Interviewer: The target is a mycothiol maleylpyruvate isomerase-like protein from Micromonosporaceae.

Target sequence: MPAEDFRAAVQRLLAQVGHWETGRWSALATGTPGTRGDLVHALVQRLADLAADAESRPRRPVPREPDTTLPDQLRVMTGDLLAADAPTAALDRATADILDTRRHL

Starting nanobody, numbered sequentially along the chain: QVQLQESGGGLVQPGGSLRLSCAASGRTFSNYYMGWFRQAPGKGREFVASILWDGLLTDYTDSVKGRFTISRDNAKNTMYLQMNNLKPEDTATYYCARLRSRRYGREVESVKHWGQGTQVTVSS

Designer: Every structure and every shift in binding here is a computed prediction, with no measurement to confirm it.

Interviewer: What does Y32G, in the nanobody's CDR1, do?

Designer: Predicted affinity decreases sharply. Tyr32 only grazes the target's Asp85, yet with glycine there is no reliable binding pose. That faint contact hardly explains the loss, so the ring may help hold the loop in shape.

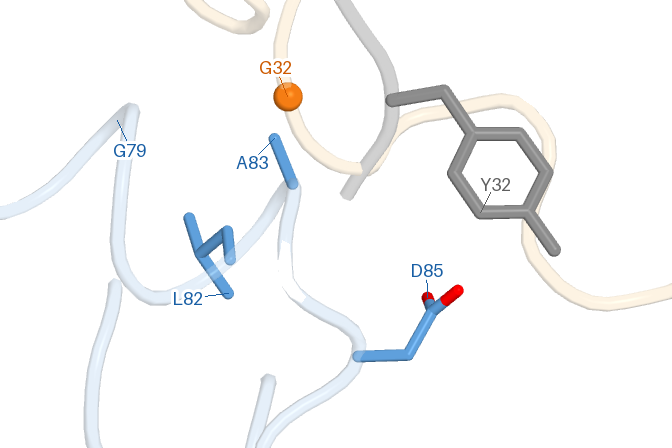
Y32G near target Leu82, Ala83 and Asp85, with the old side chain gray, the new residue orange and the target's residues blue. Only one of the repeated predictions is pictured each time, with dashes for its possible hydrogen bonds; the description keeps to bonds found in a majority of the models.

Interviewer: And R102Y, in CDR3?

Designer: Predicted affinity decreases. Tyrosine keeps the backbone hydrogen bond to target Asp80 and adds contact with target Val76. However, the binder's neighboring Ser101 loses its hydrogen bond to target Glu55 and its contact with Asp80, which may outweigh the gain. The starting design remains the running best.

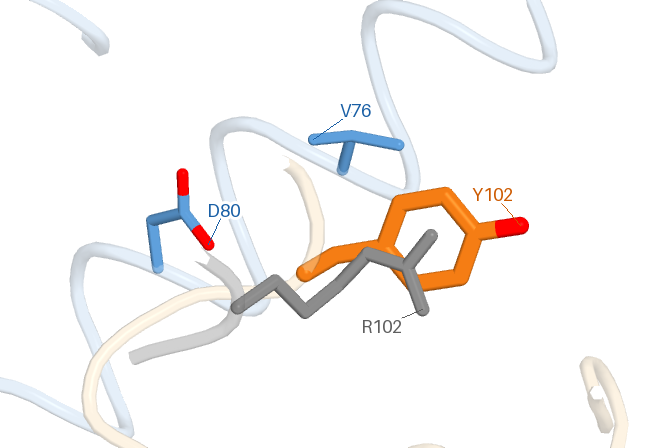
R102Y with target Val76 and Asp80.

Interviewer: What about L56G in CDR2 together with S101R in CDR3?

Designer: Predicted affinity increases, and this variant becomes the running best. Position 56 just brushes target Arg75 either way. Arg101 replaces serine's hydrogen bond with a salt bridge to target Glu55 and lies against that residue, though close to the target's positive Arg57. Elsewhere, binder Tyr32 gains a hydrogen bond to target Asp85, while binder Lys112 loses its salt bridge there. Pairing with Glu55 is a plausible source of the gain, but the two changes arrive together, so neither can take the credit.

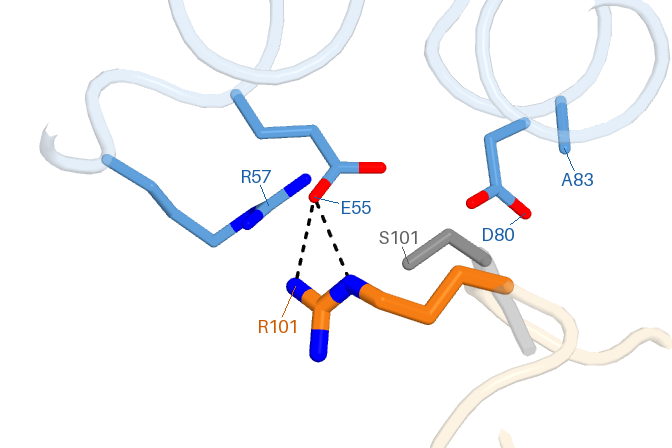
S101R with target Glu55, Arg57, Asp80 and Ala83.

Interviewer: With both carried forward, how does R101K compare?

Designer: There is a large decrease in predicted affinity. Lysine still forms the salt bridge to target Glu55 and still sits near target Arg57, but it rests against target Asp80 instead of Glu55. Charge alone seems insufficient. Arginine's longer reach and flat guanidinium group may fit this spot better.

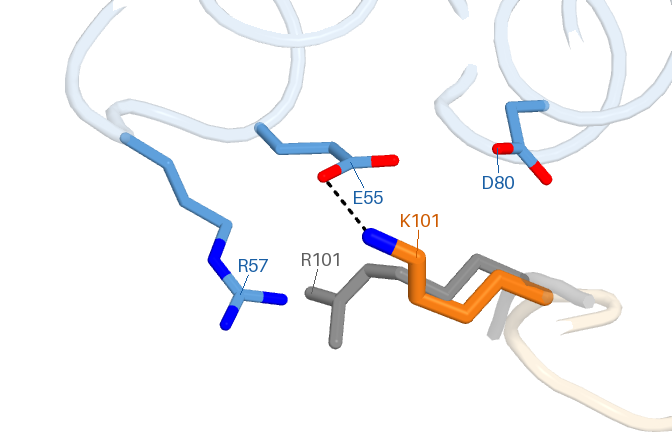
R101K with target Glu55, Arg57 and Asp80.

Interviewer: What happens with W53Y, in CDR2?

Designer: Predicted affinity decreases steeply. Trp53 lies across the target's Arg7, Val10, Gln11 and Leu82. Tyrosine keeps Arg7 and Leu82 and picks up target Gly79, but no longer reaches Val10 or Gln11. The patch probably needs the broad double ring of tryptophan to cover it.

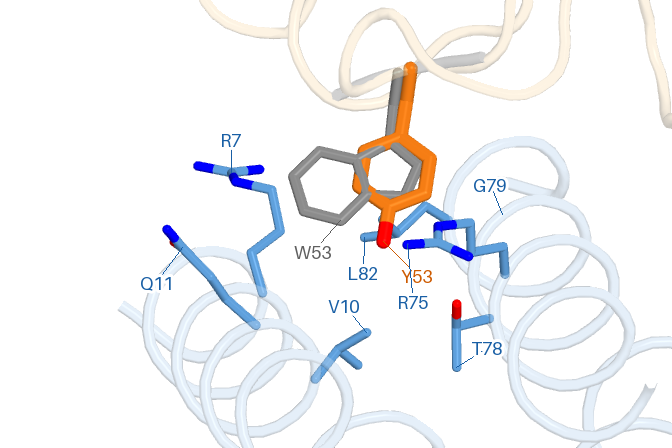
W53Y among target Arg7, Val10, Gln11, Gly79 and Leu82.

Interviewer: And S30Y, in CDR1?

Designer: Predicted affinity is essentially unchanged. Serine scarcely meets target Arg7, whereas tyrosine settles against it. An aromatic ring can pair well with arginine, but the added contact brings no clear benefit here, so the running best keeps Ser30.

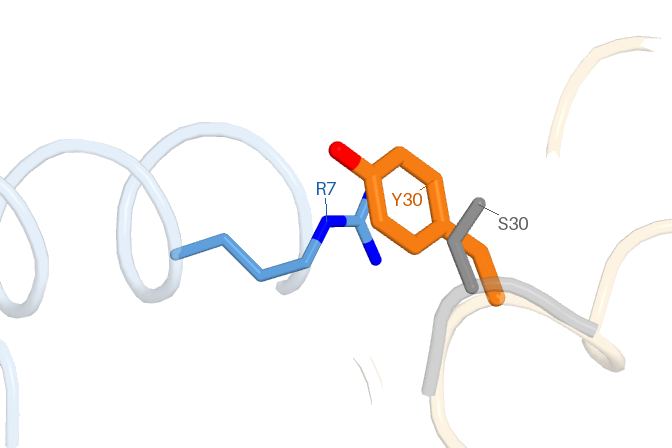
S30Y beside target Arg7.

Interviewer: How do Y33M in CDR1 and L52Y in CDR2 fare together?

Designer: They bring a large decrease in predicted affinity. Tyr33 hydrogen-bonds to target Asp80 and the backbone of Val76, and fits against Gly79, Asp80 and Ala83. Methionine, with neither ring nor hydroxyl, holds none of these. Tyr52 keeps leucine's contact with target Arg75 and adds Val76, and binder Asp54 gains a salt bridge to Arg75, but binder Arg102 loses its backbone bond to Asp80. Losing Tyr33 looks the likelier cause, though the pair leaves that open.

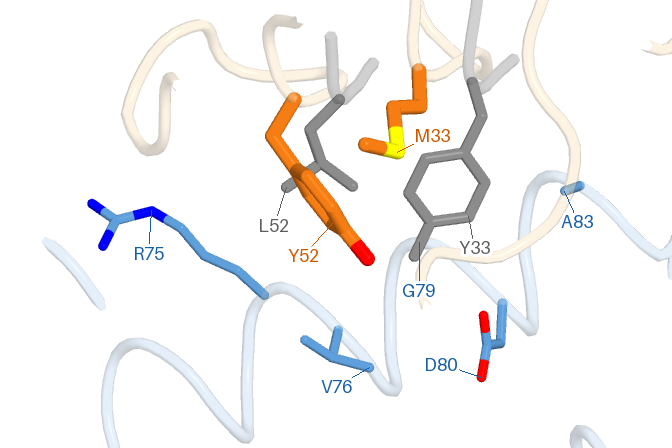
L52Y and Y33M with target Arg75, Val76, Gly79, Asp80 and Ala83.

Interviewer: What about R102N with K112N, both in CDR3?

Designer: Predicted affinity decreases greatly, and the variant has no dependable pose. In the running best, Arg102 leans on target Val76 and bonds through its backbone to target Asp80, while Lys112 only skims target Asp85. Removing two positive charges near acidic residues could matter, as could shortening the side chains, but their shares cannot be separated.

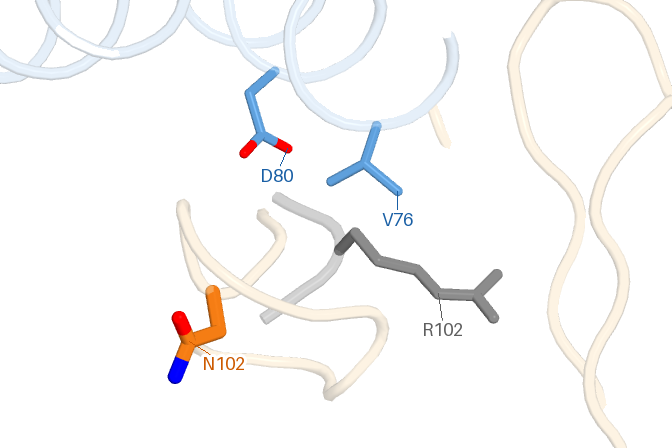
R102N near target Val76 and Asp80, with the variant laid onto the earlier design's pose.

Interviewer: What does Y32K do?

Designer: Predicted affinity again decreases sharply. Tyr32 now touches target Asp85 and hydrogen-bonds to it. Lysine could in principle pair with that acid, yet no convincing pose emerges. A complementary charge apparently cannot stand in for the ring.

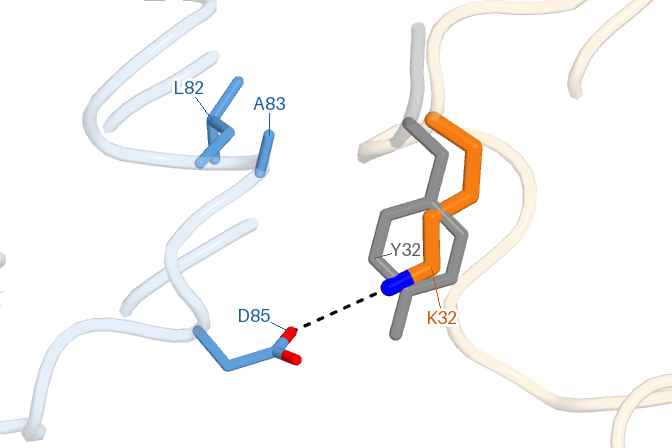
Y32K near target Leu82, Ala83 and Asp85.

Interviewer: And Y32N at the same position?

Designer: The decrease in predicted affinity is large here too. Asparagine makes no lasting contact with the target, even as binder Lys112 regains its salt bridge to target Asp85. Glycine, lysine and asparagine all fare badly, which suggests that tyrosine's bulk and shape matter.

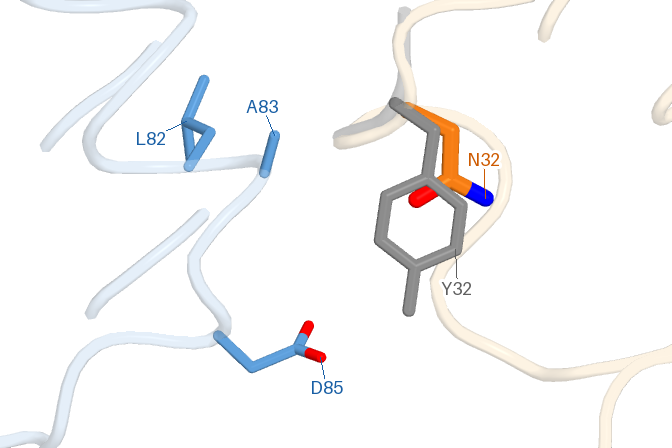
Y32N near target Leu82, Ala83 and Asp85.

Interviewer: How does R101H turn out?

Designer: Predicted affinity decreases markedly, with no trustworthy pose. Histidine is shorter than arginine and mostly uncharged at neutral pH, so it is probably a poor replacement in the salt bridge to target Glu55.

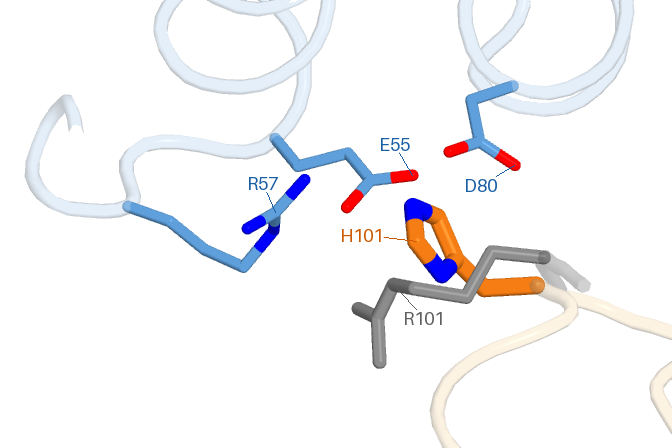
R101H near target Glu55, Arg57 and Asp80.

Interviewer: What about N31V in CDR1, combined with R102N?

Designer: Predicted affinity decreases by a wide margin, and the nanobody docks differently. Asn31 hydrogen-bonds to target Arg7 and touches Leu82, whereas valine, whose side chain cannot make that bond, ends up by target Gln73 and Met77. Asn102 keeps neither of arginine's contacts with target Val76 and Asp80. Either change could dislodge the original pose.

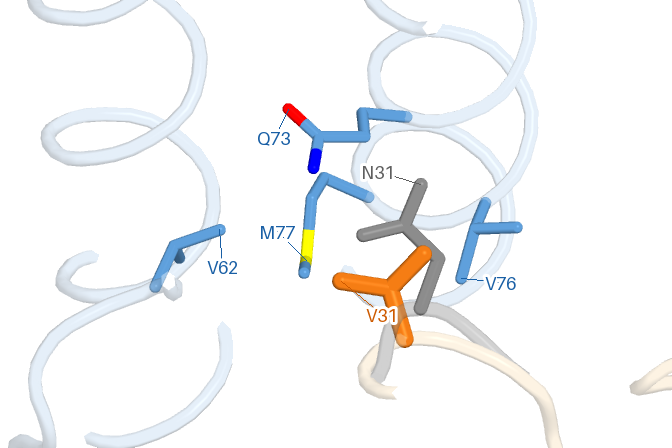
N31V with target Val62, Gln73, Val76 and Met77, with the old binder laid onto the new pose.

Interviewer: And R103Y, in CDR3?

Designer: Predicted affinity decreases a great deal. Arg103 sits near the target's Arg60, so tyrosine removes a potential repulsion, but it finds no stable contact of its own. The binder's Arg102 also loses its backbone bond to target Asp80. Arg103 may support the loop's conformation, though its own contacts do not explain the result.

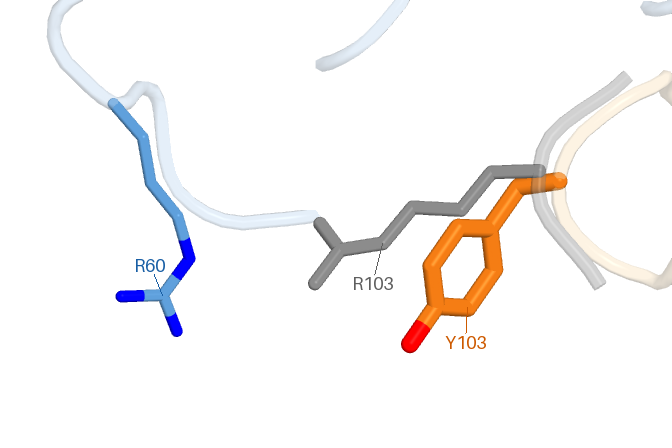
R103Y near target Arg60.

Interviewer: What does R102Y do now that Gly56 and Arg101 are present?

Designer: This time predicted affinity increases, making the variant the running best. Like the arginine it replaces, Tyr102 touches target Val76 and keeps the backbone bond to target Asp80. Binder Arg103 is no longer close to target Arg60, and binder Tyr32 gives up its hydrogen bond to target Asp85.

Interviewer: Why would the same change behave differently?

Designer: Earlier it cost Ser101 its bond to target Glu55, whereas the longer Arg101 keeps its salt bridge. With that link secure, a ring against the hydrophobic Val76 may pay off. This is an inference, since position 56 differs as well.

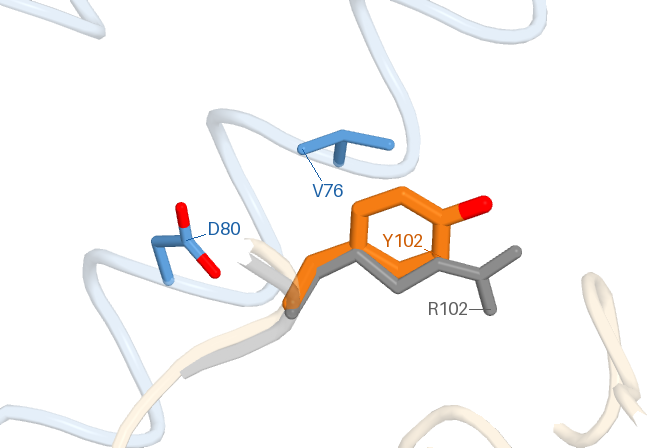
R102Y with target Val76 and Asp80.

Interviewer: With Tyr102 carried forward, what about L99I in CDR3?

Designer: Predicted affinity holds about steady. Both side chains make only glancing contact with target Ala83. Binder Tyr32 recovers its contact and hydrogen bond with target Asp85, while binder Arg103 is again near target Arg60. These shifts may offset each other or simply matter little. Leu99 stays.

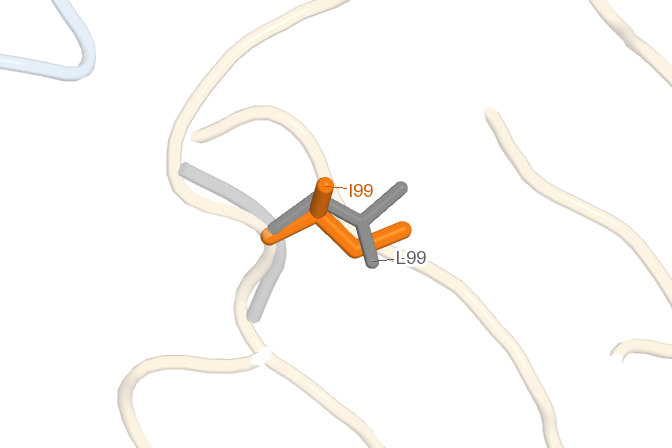
L99I, with no target residue close enough to be drawn.

Interviewer: And L57A in CDR2 with R98K in CDR3?

Designer: The result is a steep decrease in predicted affinity. Binder Leu57 rests on target Arg75, and alanine loses that contact. Arg98 forms a salt bridge with target Asp85 and a hydrogen bond to the backbone of Ala83, while lysine merely grazes Asp85. Arginine's branched tip is probably better at serving both partners. Binder Tyr33 gains contacts with target Val76, Gly79 and Asp80 without making up the loss, which could come from either change.

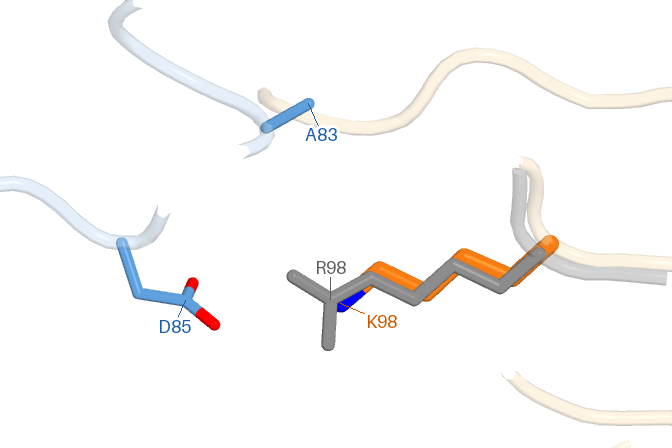
R98K with target Ala83 and Asp85.

Interviewer: How does N31I paired with R101K compare?

Designer: Predicted affinity decreases heavily, and no credible pose remains. Isoleucine cannot reproduce Asn31's side-chain hydrogen bond to target Arg7, and lysine alters the group that pairs with target Glu55. Two separate attachment points are disturbed at once, which may be why the pose fails.

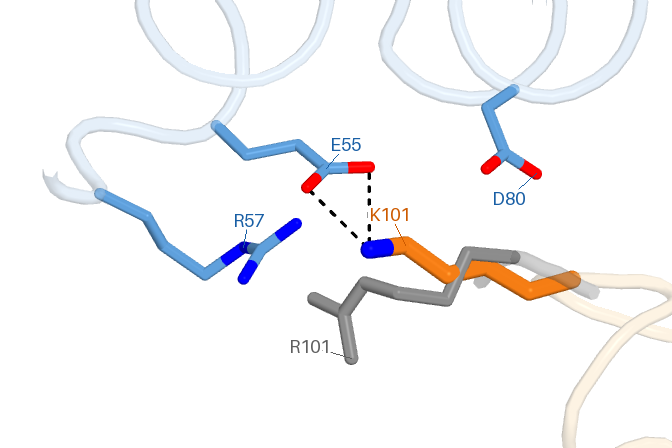
R101K near target Glu55, Arg57 and Asp80.

Interviewer: What about R101K alone on this running best?

Designer: Predicted affinity decreases, though less than with the pair. Lysine keeps the salt bridge to target Glu55 and touches both Glu55 and Asp80, but loses arginine's snug contact with target Arg57. Arginine is thus favored in both backgrounds. The milder loss also suggests that N31I adds harm of its own.

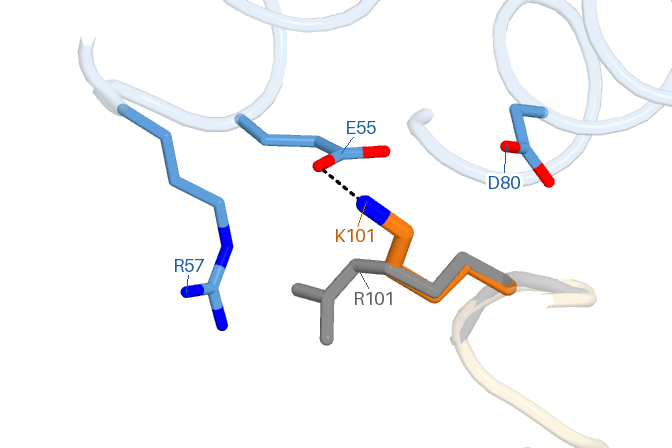
R101K with target Glu55, Arg57 and Asp80.

Interviewer: And W53L together with R101G?

Designer: Predicted affinity decreases sharply, and the pose shifts. Trp53 covers target Arg7, Gln11 and Leu82, but leucine lands by target Asp72, Arg75 and Val76. Gly101 makes a backbone hydrogen bond to target Asp80 and has no side chain to pair with Glu55. Both losses plausibly contribute.

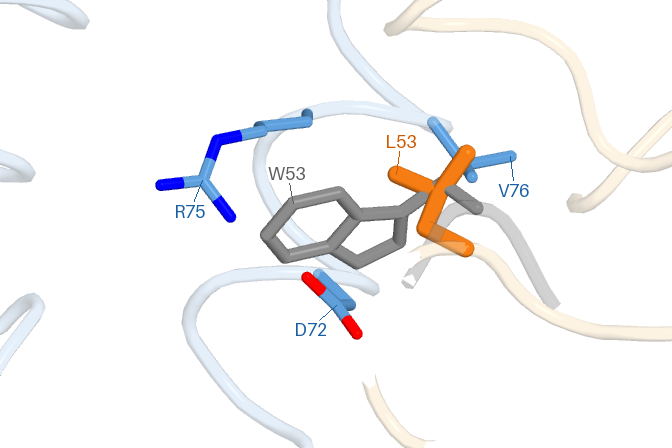
W53L with target Asp72, Arg75 and Val76, with the old binder laid onto the new pose.

Interviewer: Which design comes out best overall?

Designer: The one carrying L56G, S101R and R102Y. Its predicted affinity is far higher than the starting nanobody's, and its interface is modelled with confidence.

Final sequence: QVQLQESGGGLVQPGGSLRLSCAASGRTFSNYYMGWFRQAPGKGREFVASILWDGGLTDYTDSVKGRFTISRDNAKNTMYLQMNNLKPEDTATYYCARLRRYRYGREVESVKHWGQGTQVTVSS

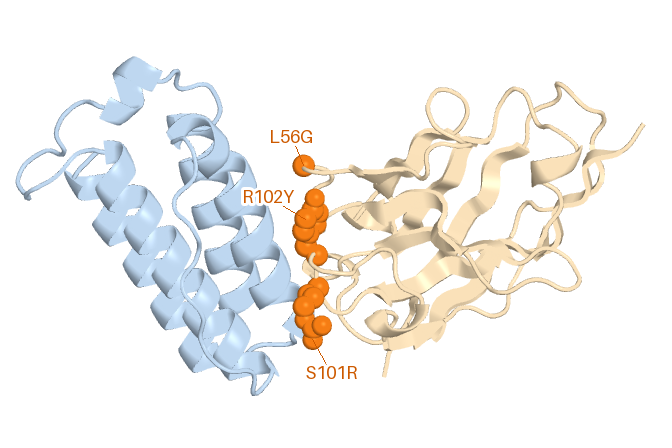
The whole final complex, with the target pale blue, the binder pale orange and the side chains that differ from the start as orange spheres.

Interviewer: So what does this target want from a binder?

Designer: The predictions favor a broad aromatic, Trp53, over the target's Arg7, Gln11 and Leu82, with the polar Asn31 bonding to Arg7. Binder Leu52 and Leu57 supply nonpolar contact with target Arg75. The target's acids are best met by arginines, Arg101 for Glu55 and Arg98 for Asp85, where binder Lys112 also pairs. With Gly56 and Arg101 in place, tyrosine is favored at binder position 102, against target Val76 and with its backbone bonded to Asp80.

The predictions also favor keeping the binder's Tyr32 and Arg103, despite their modest contacts, and probably Tyr33. They argue against shrinking Trp53, making position 31 hydrophobic, putting asparagine at 102 or treating lysine as equivalent to arginine, although some of that evidence comes only from paired changes. Extra contact at the edge, as at binder position 30, brings no clear predicted gain.